# Fitting a minibinder to a DUF1249 protein

How does a small helical protein cover a patch of aromatic and aliphatic side chains while accommodating the glutamates beside it? That is the problem at this site on a DUF1249 domain-containing protein from Gammaproteobacteria. All structures and binding outcomes here are computed, and none has been tested by experiment.

Target sequence: MNFSAAETTAKLQQRERSLFMRKLVRHNLTSLMGLYEENSSLLFRLIPEIRSLEVGSEQQLENPLPLILKIQEQSPYTTTLNLTHRFIGESGEEEEPSAKIRLYYDSDQAEVLSMSQGESLRSFLSLIKSGEENLDARWRLNLFLNHWLRYCLEQGYQF

Starting minibinder, 64 residues: MKKLSKEEIRKILKKLIKEKKEEIKKELKEKIKEAKEKGLPINFEKIEKKKLELYFLEVLYNQV

A model of the two together, with the target as the first chain:
């Protein structure tokens, strides 16, 4: 029996929400270190050959949206990369979201070094700030990356 | 800056989610009609961007 894409997507969204809510209900939100570890794991699923890619190399996946990977730095202990969604906006090509990410292989962690967001995504983050107690800005960026990577995997991206 | 209550944030997000879903539905109908009239393939990039935005609205809603 073949499930429709809509049914499969709905099941994945339901499961992902359930996992997220369990972490919140445990009285302790996922710690920043836990996010770093989860994001590293998700990046390896997205980019299985990440450690062997050459500096300056660029790969692009086309569907459902162009997703661009650029390798900026490689060392025995780290990789620094840029991950970017590109789309056609009102004034031509726009890149949103776009993140500079560093993986640390000695600790199996990944962190956001910087993130460029369009105005619509920036408004999401400002709504959290206006109604939330003082969550760490680093925690928020790495939580955004976590869900962005999960979205990419759910859509079938793999480099 | 004025703090919004949890309920006020949920109401805002619920409204934004509903509006984004309607935007996607309307955009898809328009793209299908345009492609049929002009005999061109459908470009889904704008719709997929809106789906990404909806995904994050739903994440935020469940976080509040």
């Amino acid at each position: 029996m073949n499930f429709s894409a809509a049914e499969t997507t709905a099941k994945l969204q339901q499961r992902e929400r359930s996992l997220f809510m369990r972490k919140l209900v445990r009285h302790n939100l996922t710690s920043l270190m836990g996010l770093y570890e989860e994001n590293s794991s998700l990046l390896f699923r997205l980019i299985p050959e990440i450690r062997s890619l050459e500096v300056g190399s660029e790969q692009q996946l086309e569907n459902p949206l162009p997703l661009i990977l650029k390798i900026q730095e490689q060392s025995p202990y780290t990789t620094t990369l840029n991950l970017t969604h590109r789309f056609i906006g009102e004034s031509g090509e726009e890149e949103e979201p776009s993140a500079k990410i560093r993986l640390y292989y000695d600790s199996d962690q990944a962190e956001v070094l910087s993130m460029s967001q369009g105005e619509s995504l920036r408004s999401f983050l400002s709504l959290i700030k206006s109604g939330e107690e003082n969550l760490d800005a680093r925690w928020r960026l790495n939580l955004f990356l976590n869900h962005w990577l999960r979205y990419c995997l759910e859509q079938g991206y793999q480099f | 800056m004025k703090k919004l209550s949890k309920e006020e944030i949920r109401k805002i997000l619920k409204k934004l989610i509903k509006e984004k879903k309607e935007e996607i539905k309307k955009e898809l109908k328009e793209k299908i009609k345009e492609a049929k009239e002009k005999g061109l393939p459908i470009n889904f990039e704008k719709i997929e961007k809106k789906k990404l935005e909806l995904y994050f609205l739903e994440v935020l809603y469940n976080q509040v």

The binder's second helix runs from the target's Leu65 and Phe87, past Tyr151 and His147, to Phe124 and Ile128. Each design is made from the reference, the best design so far, and compared with it.

## E53D

The E53D variant's predicted affinity appears far higher than that of the starting design. The binder's Glu53, on helix 2, sits near the like charge of target Glu96. Asp53 is still near Glu96, and now Glu119 too, but it hydrogen bonds to target Ser120. The pose shifts, and binder Tyr55 gains a hydrogen bond to the target backbone at His147. The benefit probably comes from this reseating, since the repulsion remains. E53D becomes the reference.

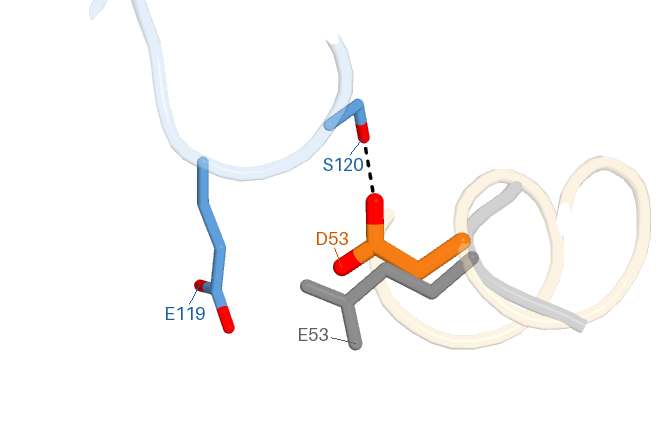
E53D beside target Glu119 and Ser120, with the old binder laid onto the new pose, the old side chain gray, the new one orange and target residues blue. Each close-up shows one of several predicted models, with close polar atoms joined by dashes; the text counts only contacts that most of the models share.

## L13V + Y55M + F56H + V59L

Modeling L13V + Y55M + F56H + V59L suggests much poorer binding, with no reliable pose. In the reference, binder Tyr55, Phe56 and Val59 surround target His147, and Phe56 also meets Phe124, Phe144 and Trp148. Polar histidine may suit that aromatic cluster poorly, and methionine gives up Tyr55's ring and hydroxyl. Binder Leu13 has no steady contact. The effects cannot be separated, and the reference stands.

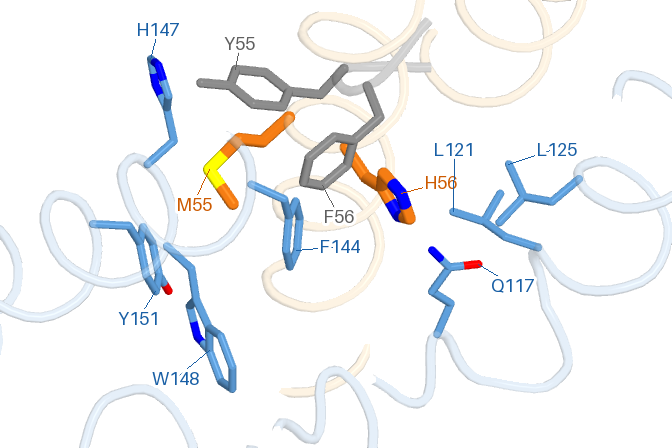
F56H and Y55M among target Phe144, His147, Trp148 and Tyr151.

## L52Q + Q63L

Think of L52Q + Q63L as a large predicted downgrade. Binder Leu52 rests on target Pro97 and Tyr151, and binder Gln63 touches target Leu24. The variant finds no convincing placement. Burying an amide where leucine sat is a plausible cost, though Q63L may contribute. Neither is kept.

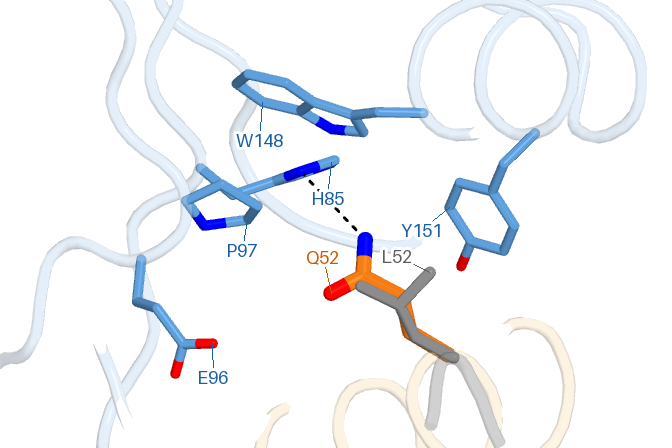
L52Q near target His85, Pro97 and Tyr151.

## K2I + L16W + E45I + L60W

Here is the prediction for K2I + L16W + E45I + L60W: it binds far worse. Binder Glu45 lies against target Leu65, Pro66 and Phe87 and hydrogen bonds to the Ile88 backbone, which an isoleucine side chain cannot do. Tryptophan may also crowd target Phe124, where binder Leu60 sits. Binder Lys2 and Leu16 have no steady contacts. With the pose uncertain, these remain guesses, and the set is dropped.

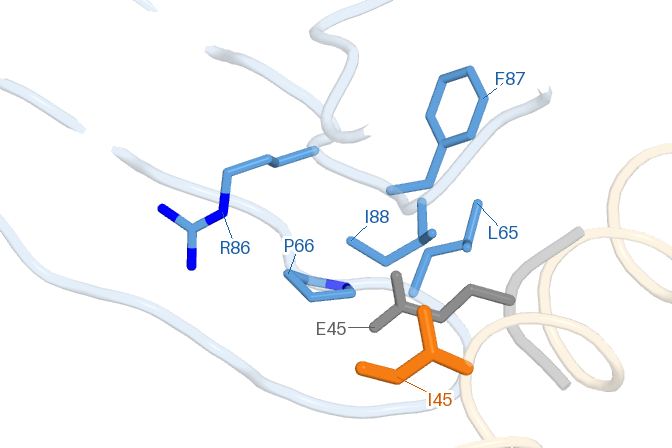
E45I laid onto the reference pose, near target Leu65, Phe87 and Ile88.

## E48D + K49Q + Y55M + V59T

Compared with the reference, E48D + K49Q + Y55M + V59T seems to have far lower modeled affinity, and its position is unresolved. Binder Lys49 forms a salt bridge with target Glu96, which neutral glutamine cannot keep. The other mutations alter the side chains covering target Pro64, Leu65, His147 and Tyr151, so the charge may be only part of the loss. The reference is unchanged.

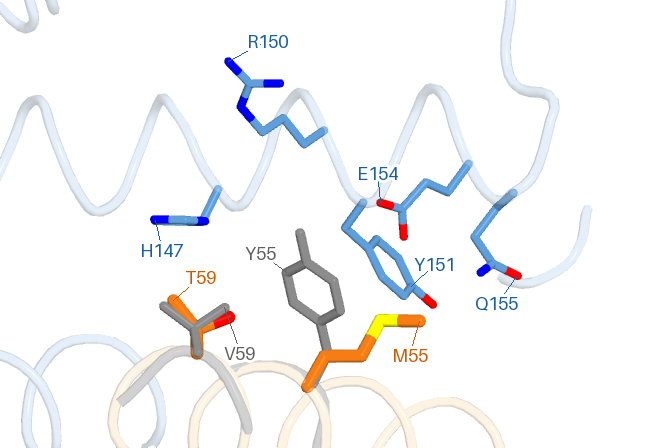
Y55M and V59T laid onto the reference pose, near target His147, Arg150 and Tyr151.

## F56Y

The calculation for F56Y points to much weaker binding. One added hydroxyl leaves the binder without a dependable pose. Binder Phe56 nestles among target Phe124, Phe144, His147 and Trp148, where there may be neither room nor a partner for that polar group. Phe56 stays for the next design.

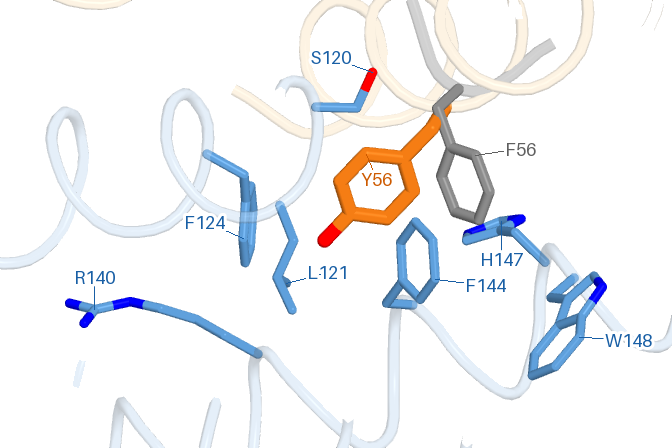
F56Y among target Phe124, Phe144, His147 and Trp148.

## I12V + K46E + K49L + D53Q

Read I12V + K46E + K49L + D53Q as a steep step down in predicted binding. Binder Lys46 and Lys49 pair with target Glu90 and Glu96. This design reverses one charge, removes the other, and replaces Asp53, the partner of target Ser120. Binder Ile12 makes no steady contact. No clear pose emerges, possibly because the acidic edge loses its countercharges, and nothing carries forward.

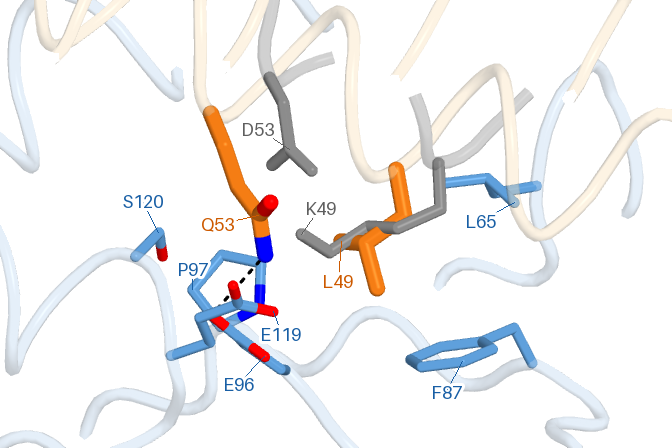
K49L and D53Q near target Phe87, Glu96, Glu119 and Ser120.

## I9K + V59N

The upshot for I9K + V59N is that it is predicted to bind better. On binder helix 1, Ile9 has no steady contact, whereas Lys9 forms a salt bridge with target Glu132. Asn59 keeps valine's packing against target His147 and adds a hydrogen bond to it.

Elsewhere, binder Lys3, Leu16 and Tyr55 gain contact with target Gly131, Leu127 and Arg150, respectively. Binder Lys49 loses its packing on target Glu96, Leu52 leaves Pro97, and Asp53 moves clear of Glu96. Either mutation could drive the gain, and both enter the reference.

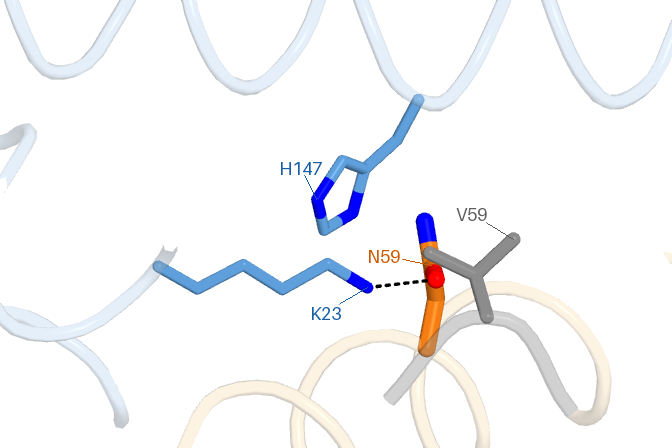
V59N beside target His147 and Lys23.

## K9H + F56W

Predicted affinity looks far lower for K9H + F56W, which has no trustworthy pose. Histidine is shorter than lysine and mostly neutral, so it probably forfeits the salt bridge to target Glu132. Tryptophan may overfill the space between target Phe124, Phe144, His147 and Trp148. Both are discarded.

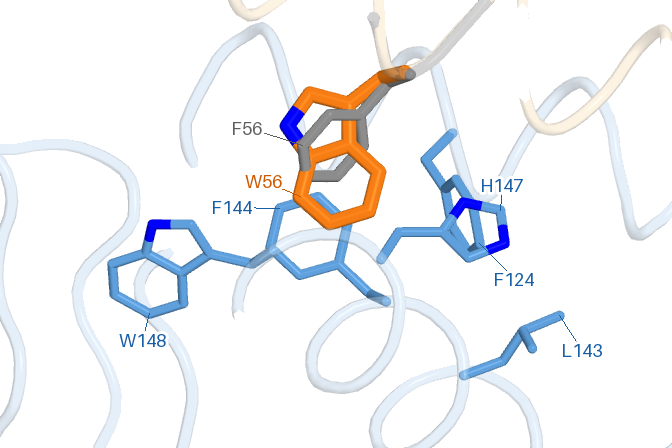
F56W laid onto the reference pose, among target Phe124, Phe144, His147 and Trp148.

## L52I

Evaluating L52I suggests much poorer binding. Binder Leu52 now lies against target His85 and Tyr151. Isoleucine is equally large and similarly hydrophobic, yet the model cannot place the variant with confidence. Branching nearer the backbone may fit badly with the present neighbors, but the contacts do not explain so large an effect. The reference holds.

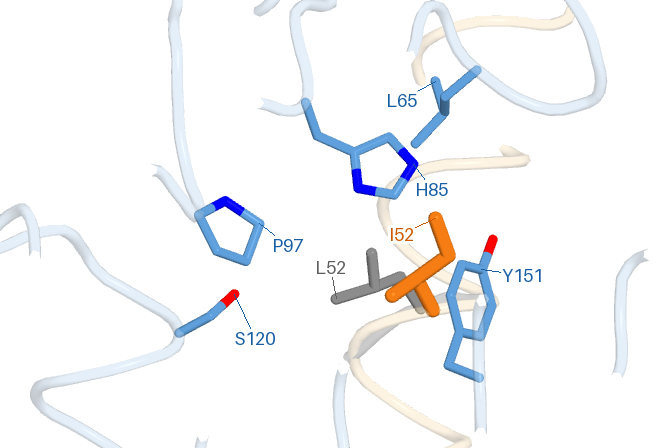
L52I laid onto the reference pose, near target His85, Pro97 and Tyr151.

## K9T + N59T

Count K9T + N59T as a major predicted setback, with no settled pose. Threonine lacks the charge and length that let binder Lys9 pair with target Glu132. It can hydrogen bond, but may not reach target His147 as binder Asn59 does. Neither mutation is retained.

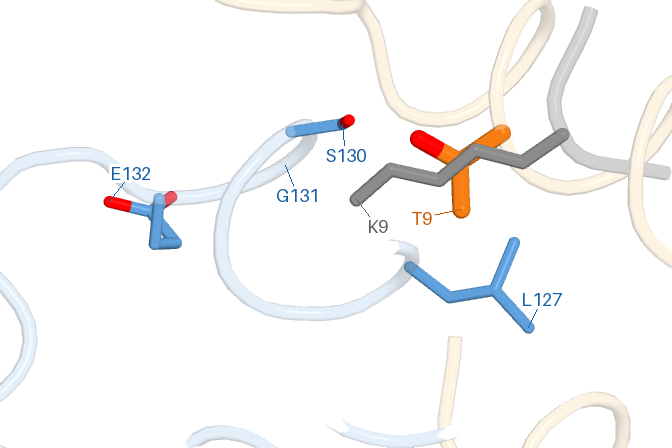
K9T near target Leu127, Gly131 and Glu132.

## Y55T + F56W

For Y55T + F56W, the model's answer is far weaker binding. Binder Tyr55 spreads over target Arg150 and Tyr151 and hydrogen bonds to Glu154, a span threonine is unlikely to cover. Tryptophan again adds bulk at binder position 56. Either change could explain the uncertain docking, and the reference remains.

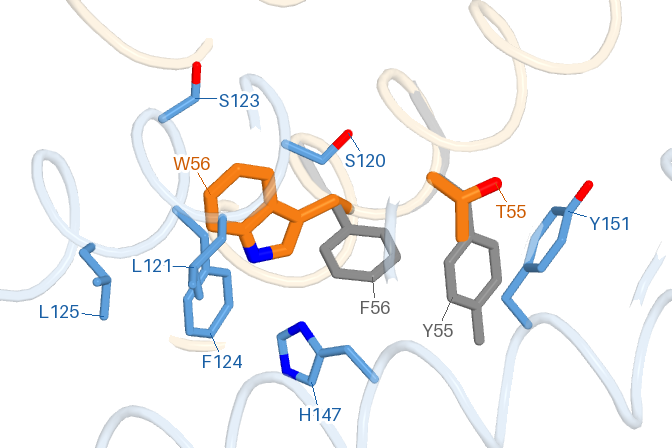
F56W and Y55T laid onto the reference pose, near target Phe124, His147 and Tyr151.

## E45D + K46M + L52I + F56I

The E45D + K46M + L52I + F56I variant appears to have higher predicted affinity than the reference. Binder Asp45 keeps the hydrogen bond to the target's Ile88 backbone and trades packing on Pro66 for Ile88. Met46 gives up the salt bridge to target Glu90 and lies on Phe87 and Gly89. Ile52 retains target His85 and Tyr151, while Ile56 retains Phe124, Phe144 and His147 but loses Trp148.

Binder Lys49 regains packing on target Glu96 and leaves Leu65, and Asp53 packs against Ser120. Binder Lys3 loses target Gly131, and Tyr55 loses its hydrogen bond to Glu154.

L52I fares badly alone, so its effect evidently depends on context. Perhaps the smaller residue one turn away at position 56 lets it settle. No single mutation can take the credit, and all four join the reference.

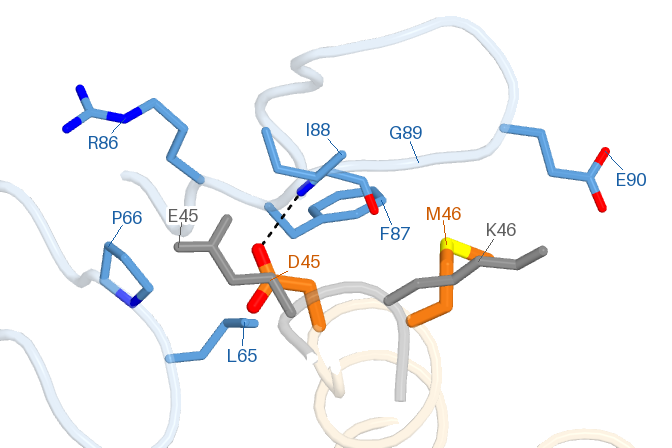
E45D and K46M near target Leu65, Phe87, Ile88, Gly89 and Glu90.

## E30K + L60M

Modeling E30K + L60M suggests better binding. Binder Met60 keeps leucine's contacts with target Phe124, Ile128 and His147 and also reaches Leu127, so its longer, flexible chain may fill this hydrophobic patch better. Position 30, on binder helix 1, has no steady contact before or after, though its charge reversal could act indirectly. Both are carried forward.

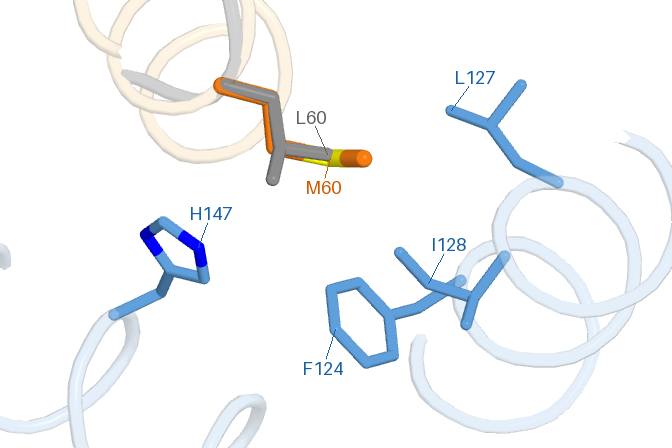
L60M among target Phe124, Leu127, Ile128 and His147.

## N43D + M46F

Think of N43D + M46F as a large downgrade in modeled binding. Binder Asn43, in a loop, only grazes target Ile88, while Met46 lies on Phe87 and Gly89. A rigid ring may fit there poorly, and aspartate adds negative charge near an acidic region. The pose is undetermined, and both are left out.

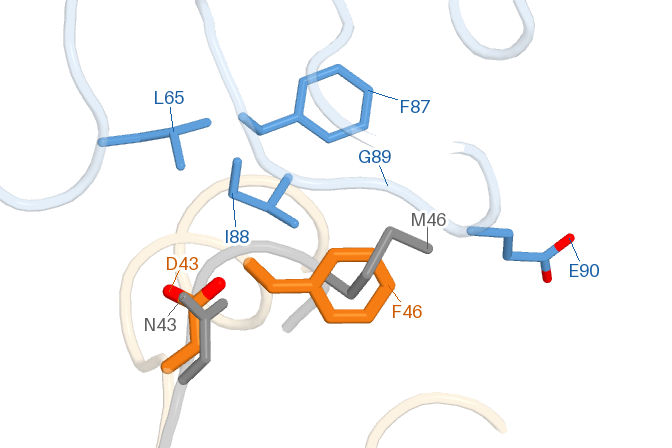
M46F and N43D laid onto the reference pose, near target Phe87, Ile88, Gly89 and Glu90.

## M46L + I52T + Y55L + I56M

The verdict on M46L + I52T + Y55L + I56M is that it is expected to bind far worse, with no credible pose. Thr52 brings a hydroxyl to the contact with target His85 and Tyr151, and Leu55 removes the ring covering Arg150, Tyr151 and Glu154. Binder positions 46 and 56 stay hydrophobic but change shape. The cause cannot be isolated, and the reference stands.

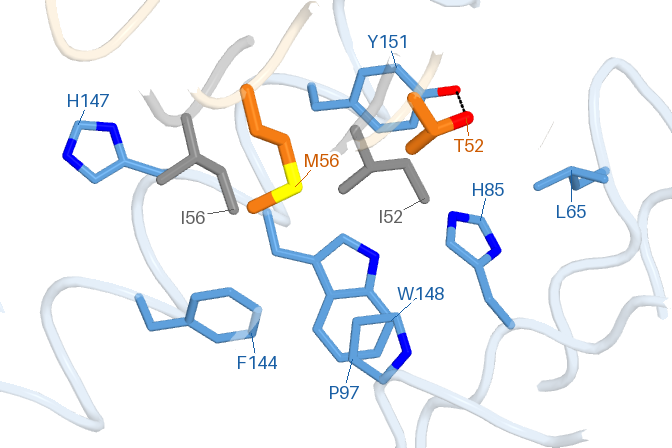
I56M and I52T near target His85, Phe144, His147 and Tyr151.

## D45N + L57Y

Relative to the reference, D45N + L57Y seems to have far lower predicted affinity. Binder Asn45 preserves all of aspartate's contacts, including the hydrogen bond to the target's Ile88 backbone. Where binder Leu57 only brushes target Leu127, Tyr57 packs against Leu127 and Ser123 and hydrogen bonds to the serine. However, binder Lys9 loses its salt bridge to target Glu132. That may contribute, but the contacts do not fully explain the drop. The pair is not kept.

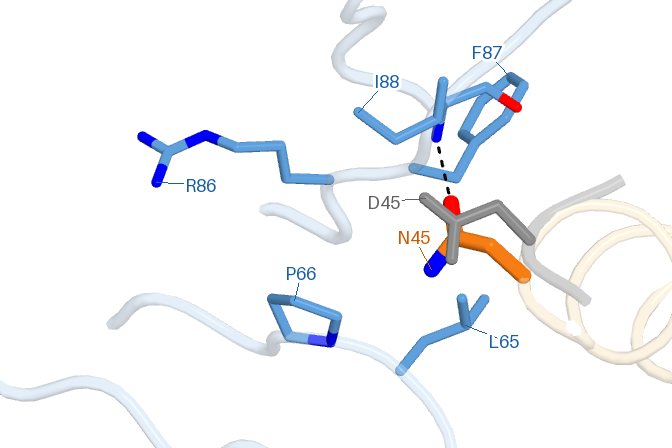
D45N near target Leu65, Phe87 and Ile88.

## The final design

The best design overall carries I9K + E30K + E45D + K46M + L52I + E53D + F56I + V59N + L60M. It has a confidently modeled interface and is predicted to bind far better than the start.

Final sequence: MKKLSKEEKRKILKKLIKEKKEEIKKELKKKIKEAKEKGLPINFDMIEKKKIDLYILENMYNQV

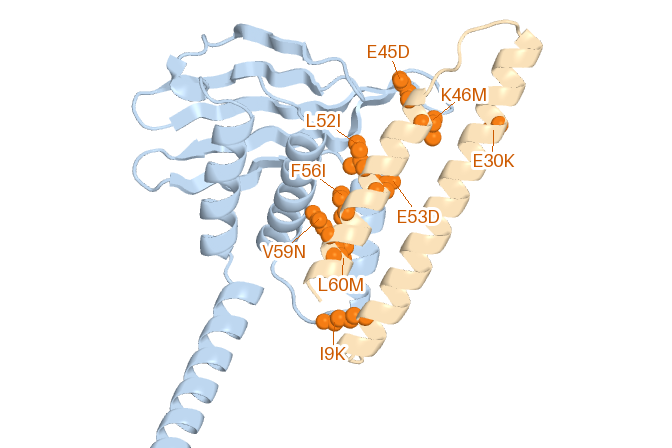
The final complex, with the target pale blue, the binder pale orange and side chains that differ from the start as orange spheres.

## What this target wants

The predictions favor a hydrophobic core on binder helix 2: Ile52 against target His85 and Tyr151, Ile56 against Phe124, Phe144 and His147, and flexible Met60 reaching Leu127 and Ile128. Leucine at 52 with phenylalanine at 56 also gives a workable pose, so these positions are best considered together. Binder Tyr55 covers target Arg150 and Tyr151, and every design replacing it fares much worse, though always alongside other mutations.

Around that core, the models favor short Asp53 at target Ser120, Asp45 bonding to the Ile88 backbone, and Lys49 and Lys9 opposite Glu96 and Glu132. Binder Met46 and Glu48 cover target Phe87 and Leu65, respectively. Asn59 rests on target His147, although its hydrogen bond is absent from the final model.

The clearest thing to avoid is tyrosine at binder position 56. With less certainty, the predictions also disfavor histidine or tryptophan there, polar residues at 52, and removing the positive charge at 9 or 49.